# Binder design against a Bradyrhizobium ketosteroid isomerase-related protein

The target is a ketosteroid isomerase-related protein from Bradyrhizobium.

Target sequence: MPSHVDLAKLFLNILGSGNLSSLKDIFSEDIRIEYPGLRAVTGSGKVVLLLKRIFSQFETLRFEALDFIQDGEKLCVTWKNDGRLKTGDAFRNEGATVLHIKNGAIDYVSDYFKYDRKDTQP

Starting minibinder: GLPPDLELLELSEEEAEKLKGMSEEELAEYFKEKYPDLDPGDVYLAVAKDEDKGVLVLFIVAADDGELHVFKFPEEDAEEIYEEFEA

Computed backbone of the complex, before any changes:
């Protein structure tokens, strides 16, 4: 059984990998995501499609997990990322992701970003 | 296969040709006007295939303000998604 920290690291690594279909292996069927700007989306297939679209803008992207704050089924991971948009522009952000993990699966994701979209291109 | 909790909208070739040139903001207005029965609380996938112009895949979801937000997949990703649903 991977730990909650291991699942959080795997989640971030998958987001940076370009192989987002693998998320179905770590998501519960009824996973709910609260992504900034959108109403919550529920269902592993829907959430994977949303994330595929969001991350399709990147040519490269890498996450570095920083801190992990865990209480029971809830885990907050702070992170930095950097990469390149398909437009060629450099990209970076920082943030925190709150996860709920039950029975070895992620059933909730909420993202909080340090930089607004206009400030993500240094 | 299609995720069981995802609503599918099959677009005609004529509709898809019209929509391919639109921005995501223009698409949101289009679906608001032409598909008024869409529930912003639901998530939809709109798909079309044109043998000459390729595949269009749109992901339709609610923004925080309750208005529709439409994501347009890049064509390479759209082809992969379309083939997955036909299997």
């Amino acid at each position: 059984m991977p730990s909650h920290v291991d699942l959080a690291k795997l989640f971030l690594n998958i987001l940076g990998s370009g192989n987002l279909s693998s998320l179905k292996d770590i998501f519960s069927e009824d996973i709910r995501i609260e992504y900034p700007g959108l109403r919550a989306v529920t269902g592993s297939g829907k959430v994977v499609l949303l994330l595929k679209r969001i991350f399709s803008q990147f040519e490269t992207l890498r996450f570095e997990a920083l801190d992990f704050i865990q209480d029971g089924e809830k885990l907050c991971v702070t992170w930095k990322n950097d990469g390149r948009l398909k437009t060629g522009d450099a990209f970076r952000n920082e943030g925190a992701t709150v996860l709920h993990i039950k029975n070895g699966a992620i059933d909730y994701v909420s993202d909080y970003f340090k930089y607004d979209r206009k400030d993500t291109q240094p | 296969g299609l995720p069981p909790d995802l609503e599918l909208l099959e677009l005609s070739e004529e509709e898809a040709e019209k929509l391919k040139g639109m921005s995501e903001e223009e698409l949101a207005e289009y679906f608001k006007e032409k598909y008024p029965d869409l529930d912003p609380g639901d998530v939809y996938l709109a798909v079309a295939k044109d043998e000459d112009k390729g595949v269009l895949v749109l992901f339709i979801v609610a923004a925080d303000d309750g208005e529709l937000h439409v994501f347009k997949f890049p064509e390479e990703d759209a082809e992969e998604i379309y083939e997955e649903f036909e299997a």

All structures and changes in binding described here are computed predictions, not measurements.

## Trial 1: A63V, F85K

Binder A63, on strand 3, grazes target G37, L38 and R39, while binder F85, on helix 3, has no regular partner. If we introduce A63V and F85K, we see much looser predicted binding.

The variant finds no reliable placement on the target, so contacts cannot tell us which change is responsible. The starting design remains the parent sequence.

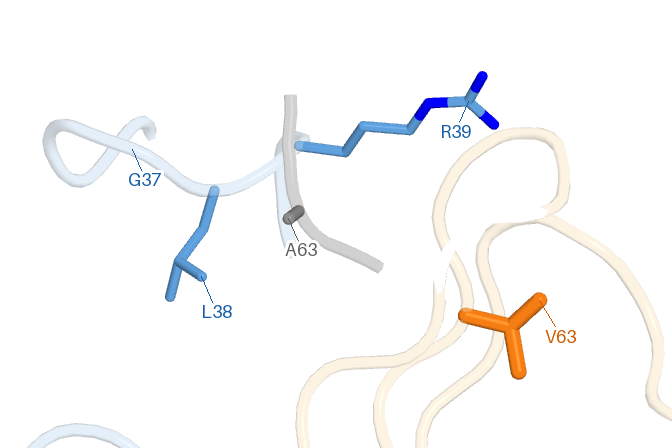
A63V laid onto the earlier pose, with the old side chain gray, the new one orange, and target G37, L38 and R39 blue. Dashes in these pictures mark polar contacts in a single prediction; the text counts only contacts that most of the models share.

## Trial 2: F73S, I81V

Binder F73, on strand 4, rests against target L49, K52 and R53, and binder I81, on helix 3, also meets that leucine. Introduced together, F73S and I81V are a large setback for predicted binding.

No dependable complex emerges. Both changes remove nonpolar surface, probably leaving the target helix poorly covered.

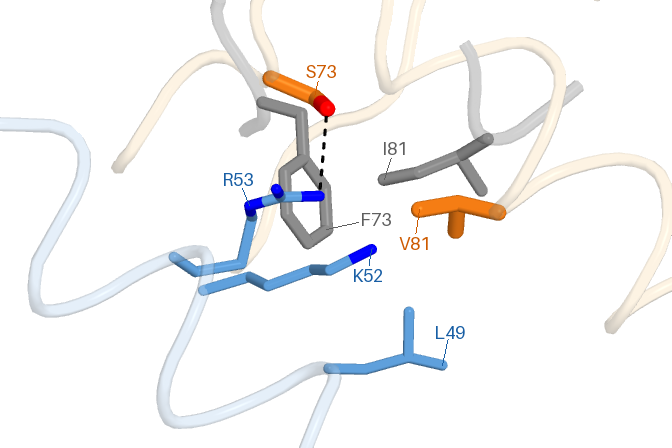
F73S and I81V beside target L49, K52 and R53.

## Trial 3: L6V, F59L

Binder loop residue L6 touches target K46, and binder F59, on strand 3, covers target L49 and L50. The predicted effect of L6V and F59L on binding is favorable, and both enter the parent sequence.

V6 reaches target G45, K46 and L49, while L59 retains both leucines. Binder D42 and D77 gain salt bridges to target K46 and K86, respectively, although binder I81 eases off target L49. The smaller, still hydrophobic side chains may let the helix seat better.

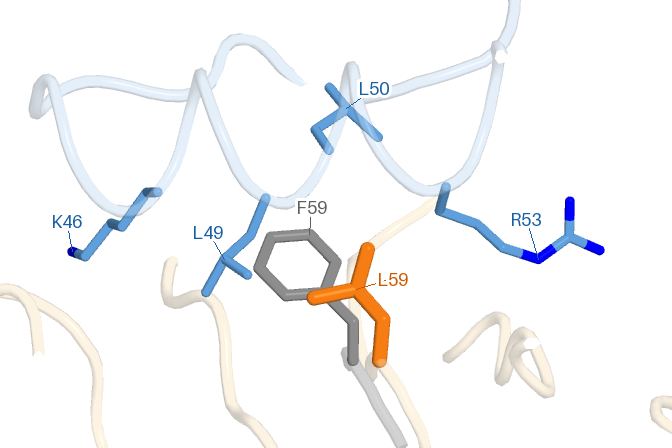
F59L with target K46, L49, L50 and R53.

## Trial 4: A62Q, I81K

Binder A62, on strand 3, lies against target R39 and shares a backbone hydrogen bond with it. Binder I81 now only brushes target L49. If we introduce A62Q and I81K, we can expect looser binding.

Q62 preserves alanine's contacts, but K81 finds no partner. Binder F85 gains target L49, while binder F73 loses target K52. A charge near the hydrophobic patch may disturb the packing, though neither change is tested alone.

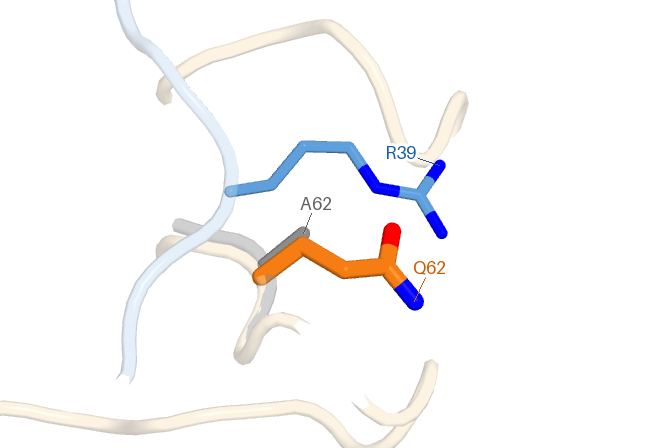
A62Q next to target R39.

## Trial 5: V6F, V43I, E84I

Binder V6 touches target G45, K46 and L49, and binder V43, on strand 2, touches target V41 and K46. On helix 3, binder E84 hydrogen-bonds to target S21 and pairs with target K52. In this binder, V6F, V43I and E84I are a major setback for computed binding.

F6 keeps the same partners, I43 loses target V41, and I84 disengages. The salt bridge to target K86 also disappears. Lost polar links are a plausible cause, as is crowding by the larger side chains.

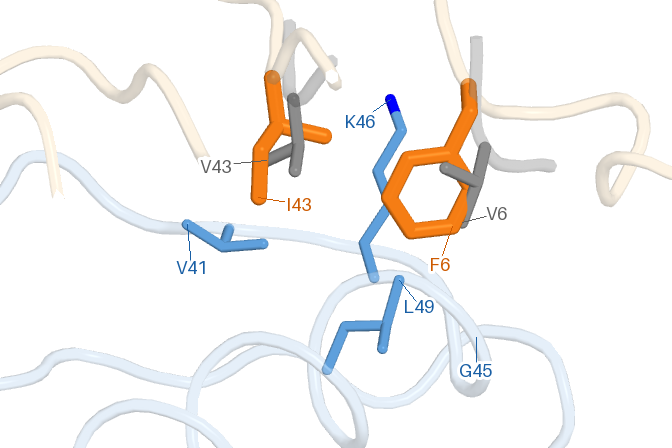
V6F and V43I with target V41, G45, K46 and L49.

## Trial 6: D5S, F71Y

Binder loop residue D5 hydrogen-bonds to the backbone of target S44 and G45 and touches target G43 and K46. Binder F71, on strand 4, contacts target L38 and R53. The modelled effect of D5S and F71Y on binding is detrimental.

S5 bonds to target K46 instead, and Y71 trades target L38 for P122. Aspartate suits the exposed backbone amides at the start of a helix, so serine may be a poorer cap. The lost leucine contact could also matter.

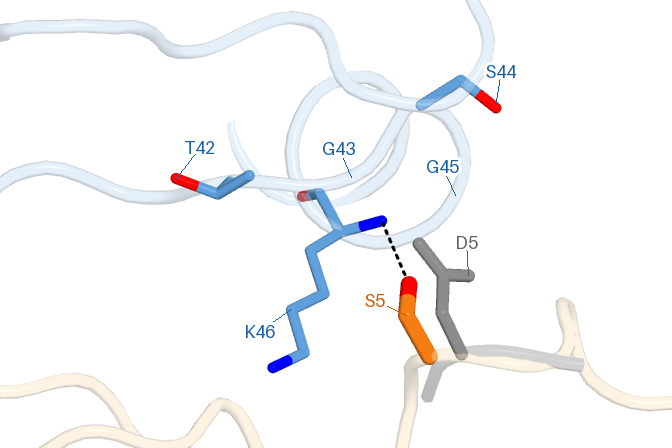
D5S beside target T42, G43, S44, G45 and K46.

## Trial 7: V6L, K72R

Binder V6 sits against target G45, K46 and L49, while the backbone of binder K72, on strand 4, hydrogen-bonds to target R53. If we introduce V6L and K72R, predicted binding holds about steady, and neither is kept.

L6 retains only target L49, and binder D42 loses its salt bridge, perhaps offset by binder I81 returning to that leucine. R72 preserves the hydrogen bond, which needs no particular side chain.

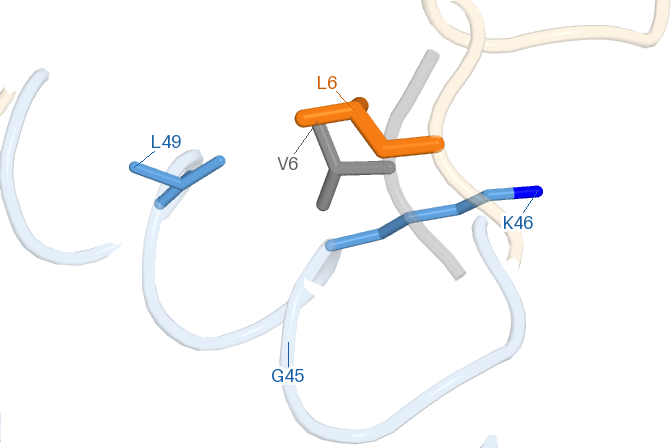
V6L with target G45, K46 and L49.

## Trial 8: D42G, A62V

Binder D42, on strand 2, forms a salt bridge with target K46, and binder A62 pairs with the backbone of target R39. Introduced into the parent sequence, D42G and A62V are a setback for predicted binding.

Both interactions vanish, along with contacts to target G37, L38 and V41. Binder G41, A63 and F85 pick up target K46, R39 and L49, respectively, but these apparently do not make up for the reduced hold on the target loop.

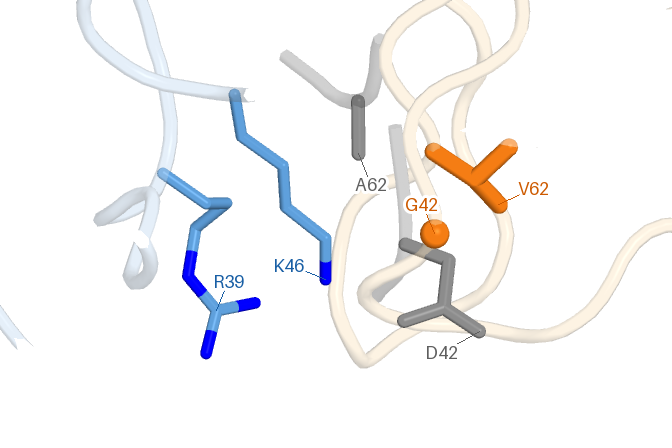
A62V and D42G near target R39 and K46.

## Trial 9: E24P, A62M

Binder E24, on helix 2, makes a salt bridge to target R53, while binder A62 lies along target R39. The computed effect of E24P and A62M on binding is roughly neutral, so the parent sequence stays.

M62 maintains the backbone bond and packing, whereas P24 loses the salt bridge. That bridge may contribute little, as is common for charge pairs exposed to water.

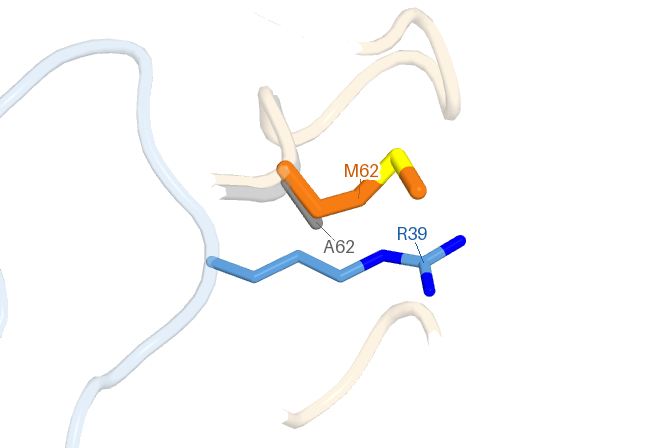
A62M next to target R39.

## Trial 10: G41W, G66Q, F73Y

Binder G41 and G66, on strands 2 and 4, skim target R39. Binder F73 leans on target K52 and R53. If we introduce G41W, G66Q and F73Y, we see looser modelled binding.

W41 settles against target R39, while Q66 stays peripheral. Y73 hydrogen-bonds to the backbone of target L49 but leaves K52. Binder D42 loses its salt bridge, and binder D64 its packing on target G37 and L38. The new contacts seem worth less than those displaced.

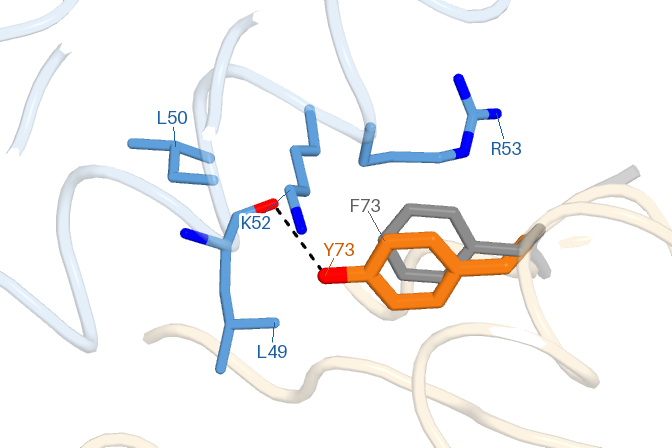
F73Y among target L49, L50, K52 and R53.

## Trial 11: P40S, D64F

In the binder's loops, P40 lightly touches target R39, while D64 lies against target G37 and L38, sharing a backbone hydrogen bond with the glycine. Made together, P40S and D64F are a setback for expected binding.

S40 has no lasting contact, and F64 moves to target R39 and V41. Binder L59 loses target L49 and L50, and binder V61 loses target L38. Accommodating the ring may pull the central strand off its hydrophobic partners.

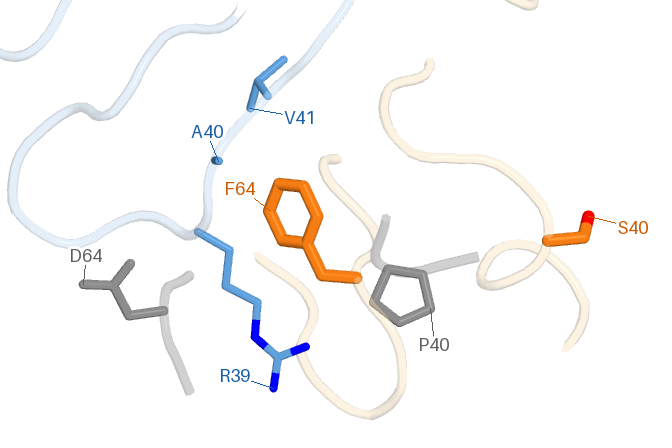
D64F and P40S with target R39, A40 and V41, the old binder laid onto the new pose.

## Trial 12: D5H, F73Y

Binder D5 caps the target helix at S44 and G45, and binder F73 meets target K52 and R53. The predicted effect of D5H and F73Y on binding is strongly detrimental.

The binder shifts. H5 engages only target K46, and Y73 again exchanges target K52 for a bond to the L49 backbone. Binder V6 loses target L49, and binder D42 loses its salt bridge. Disturbing two sites along the same helix may explain the large cost.

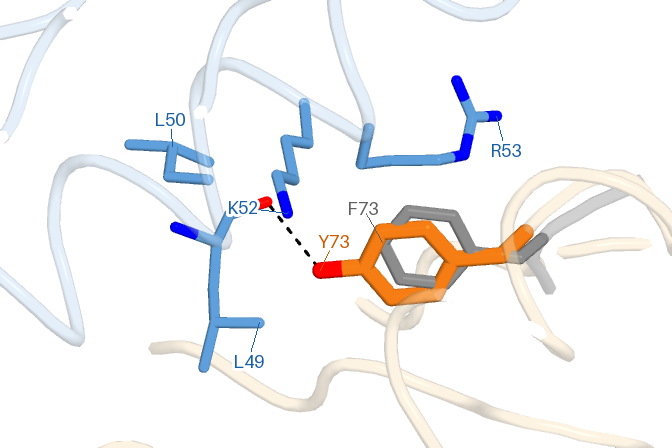
F73Y beside target L49, L50, K52 and R53.

## Trial 13: A62E, A63V

Binder A62 bonds to the backbone of target R39, and its neighbor A63 makes glancing contact with target G37 through R39. If we introduce A62E and A63V, we can expect far looser binding.

E62 gains a salt bridge to target R39 but loses the backbone bond, and V63 hardly reaches that arginine. Binder V61 and D64 both lose target L38. Valine's branching close to the backbone may fit poorly here, consistent with trial 1, although neither trial isolates it.

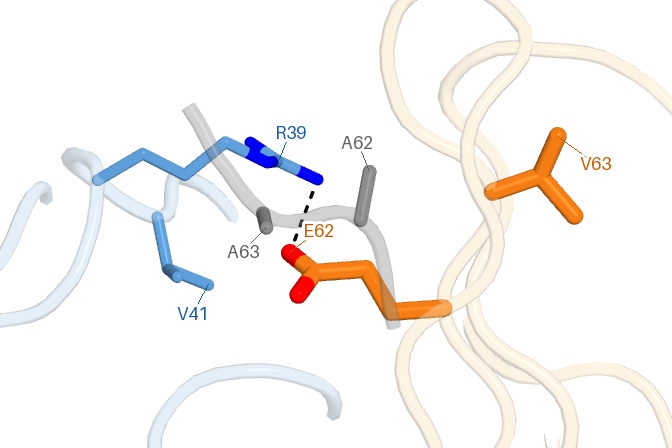
A62E and A63V with target R39 and V41, the old binder laid onto the new pose.

## Trial 14: K72R, F85Y

Binder K72 reaches target R53 through its backbone, while binder F85 has no consistent contact. Introduced into this binder, K72R and F85Y are an improvement for predicted binding, and both join the parent sequence.

R72 keeps the same bond, Y85 rests on target L49, and binder D5 adds contacts with target G45 and K46. Better coverage of the leucine is a plausible reason, but tyrosine is not tested without the arginine.

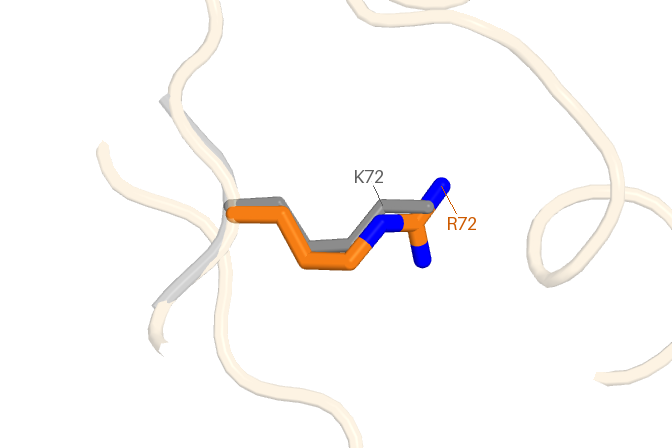
K72R, with no target residue near enough to be drawn.

## Trial 15: D65N, F73P

Binder loop residue D65 has no regular partner, whereas binder F73 lies across target K52 and R53. The effect of D65N and F73P on computed binding is severely detrimental.

The variant cannot be placed reliably. Proline removes both the aromatic ring and a backbone amide from strand 4, making it the likelier culprit, though D65N may contribute.

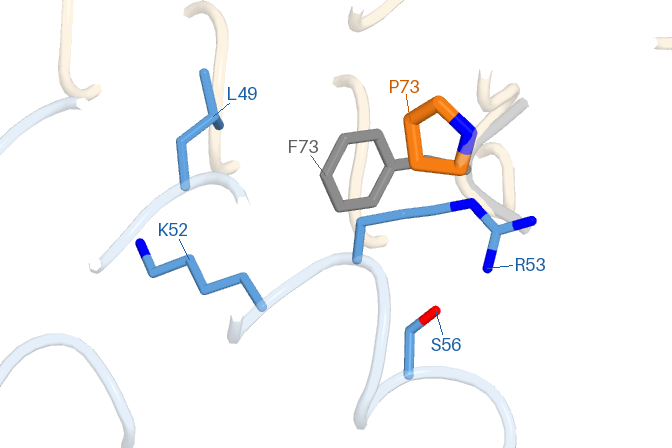
F73P with target L49, K52, R53 and S56.

## Trial 16: D42A, A63Y, E80K

Binder D42 pairs with target K46, binder A63 grazes target G37 through R39, and binder E80, on helix 3, makes no lasting contact. If we introduce D42A, A63Y and E80K, we see much tighter predicted binding, and all three pass into the parent sequence.

Y63 lies against target R39, which gains a salt bridge to binder D65 and leaves binder A62. A42 gives up its salt bridge, but the backbone of binder G41 bonds to target K46. Binder F71 gains target L50, and K80 remains unengaged. An aromatic face and a nearby carboxylate suit arginine and may outweigh the losses, though the credit belongs to the set.

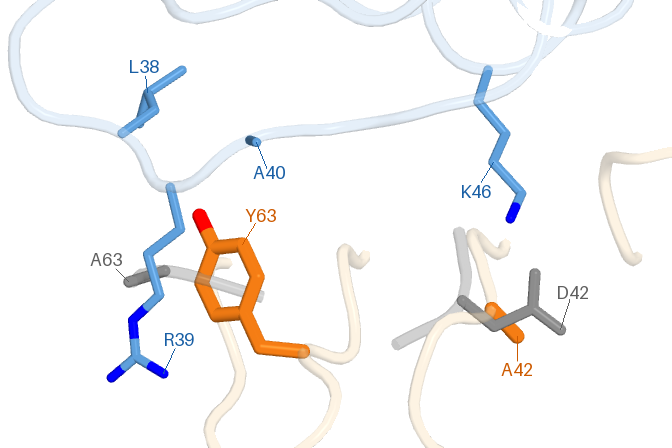
A63Y and D42A with target L38, R39, A40 and K46, the old binder laid onto the new pose.

## Trial 17: D39K, V57A, D77E

Binder D39, in a loop, and V57, on strand 3, lack regular target partners. Binder D77, on helix 3, touches target S56 and pairs with target K86. Together, D39K, V57A and D77E are about neutral for predicted binding and are not kept.

E77 reproduces aspartate's contacts, while K39 and A57 stay off the interface, which probably explains the tie. Binder E76 no longer sits near the like charge of target E59, without evident benefit.

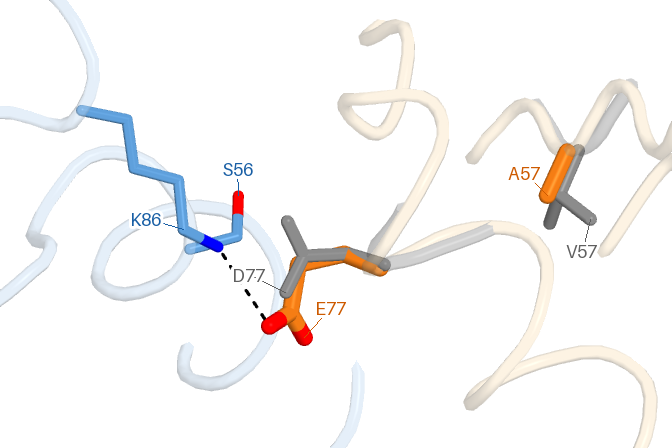
D77E and V57A with target S56 and K86.

## The final design

The best design overall comes from trial 16 and carries L6V, D42A, F59L, A63Y, K72R, E80K and F85Y. It is predicted to bind far better than the start, with a confidently modelled interface.

Final sequence: GLPPDVELLELSEEEAEKLKGMSEEELAEYFKEKYPDLDPGAVYLAVAKDEDKGVLVLLIVAYDDGELHVFRFPEEDAEKIYEEYEA

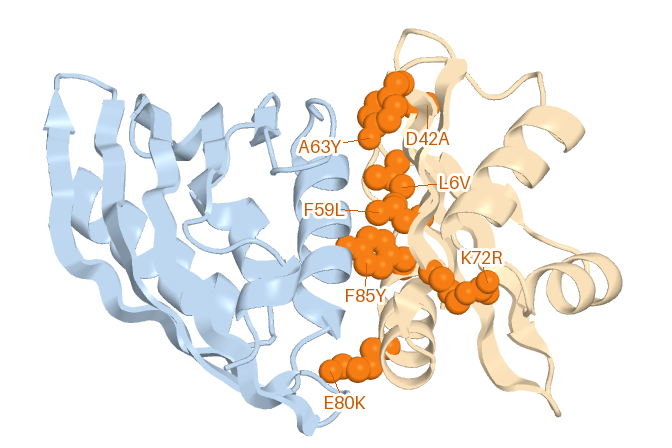
The final complex, with the target pale blue, the binder pale orange, and side chains that differ from the start as orange spheres.

## What this target wants from a binder

Because changes come in groups, preferences at single positions are inferences. The predictions favor hydrophobic cover for target L38, L49 and L50, supplied by modest aliphatic side chains at binder positions 6 and 59 and aromatic ones at 71 and 85. Phenylalanine is preferred at binder position 73, against target K52 and R53.

Around that patch, they favor an aspartate at binder position 5 to cap the target helix, and acidic residues at 77 and 84 for target K86 and K52. Target R39 is best served by binder Y63 with D65 nearby. The salt bridges from binder positions 24 and 42 appear dispensable or replaceable.

The predictions disfavor variants with serine, proline or tyrosine at binder position 73, serine or histidine at 5, valine at 63, or phenylalanine at 64. A new hydrogen bond or salt bridge is no guarantee of tighter predicted binding, especially when packing on the target's leucines is lost along the way.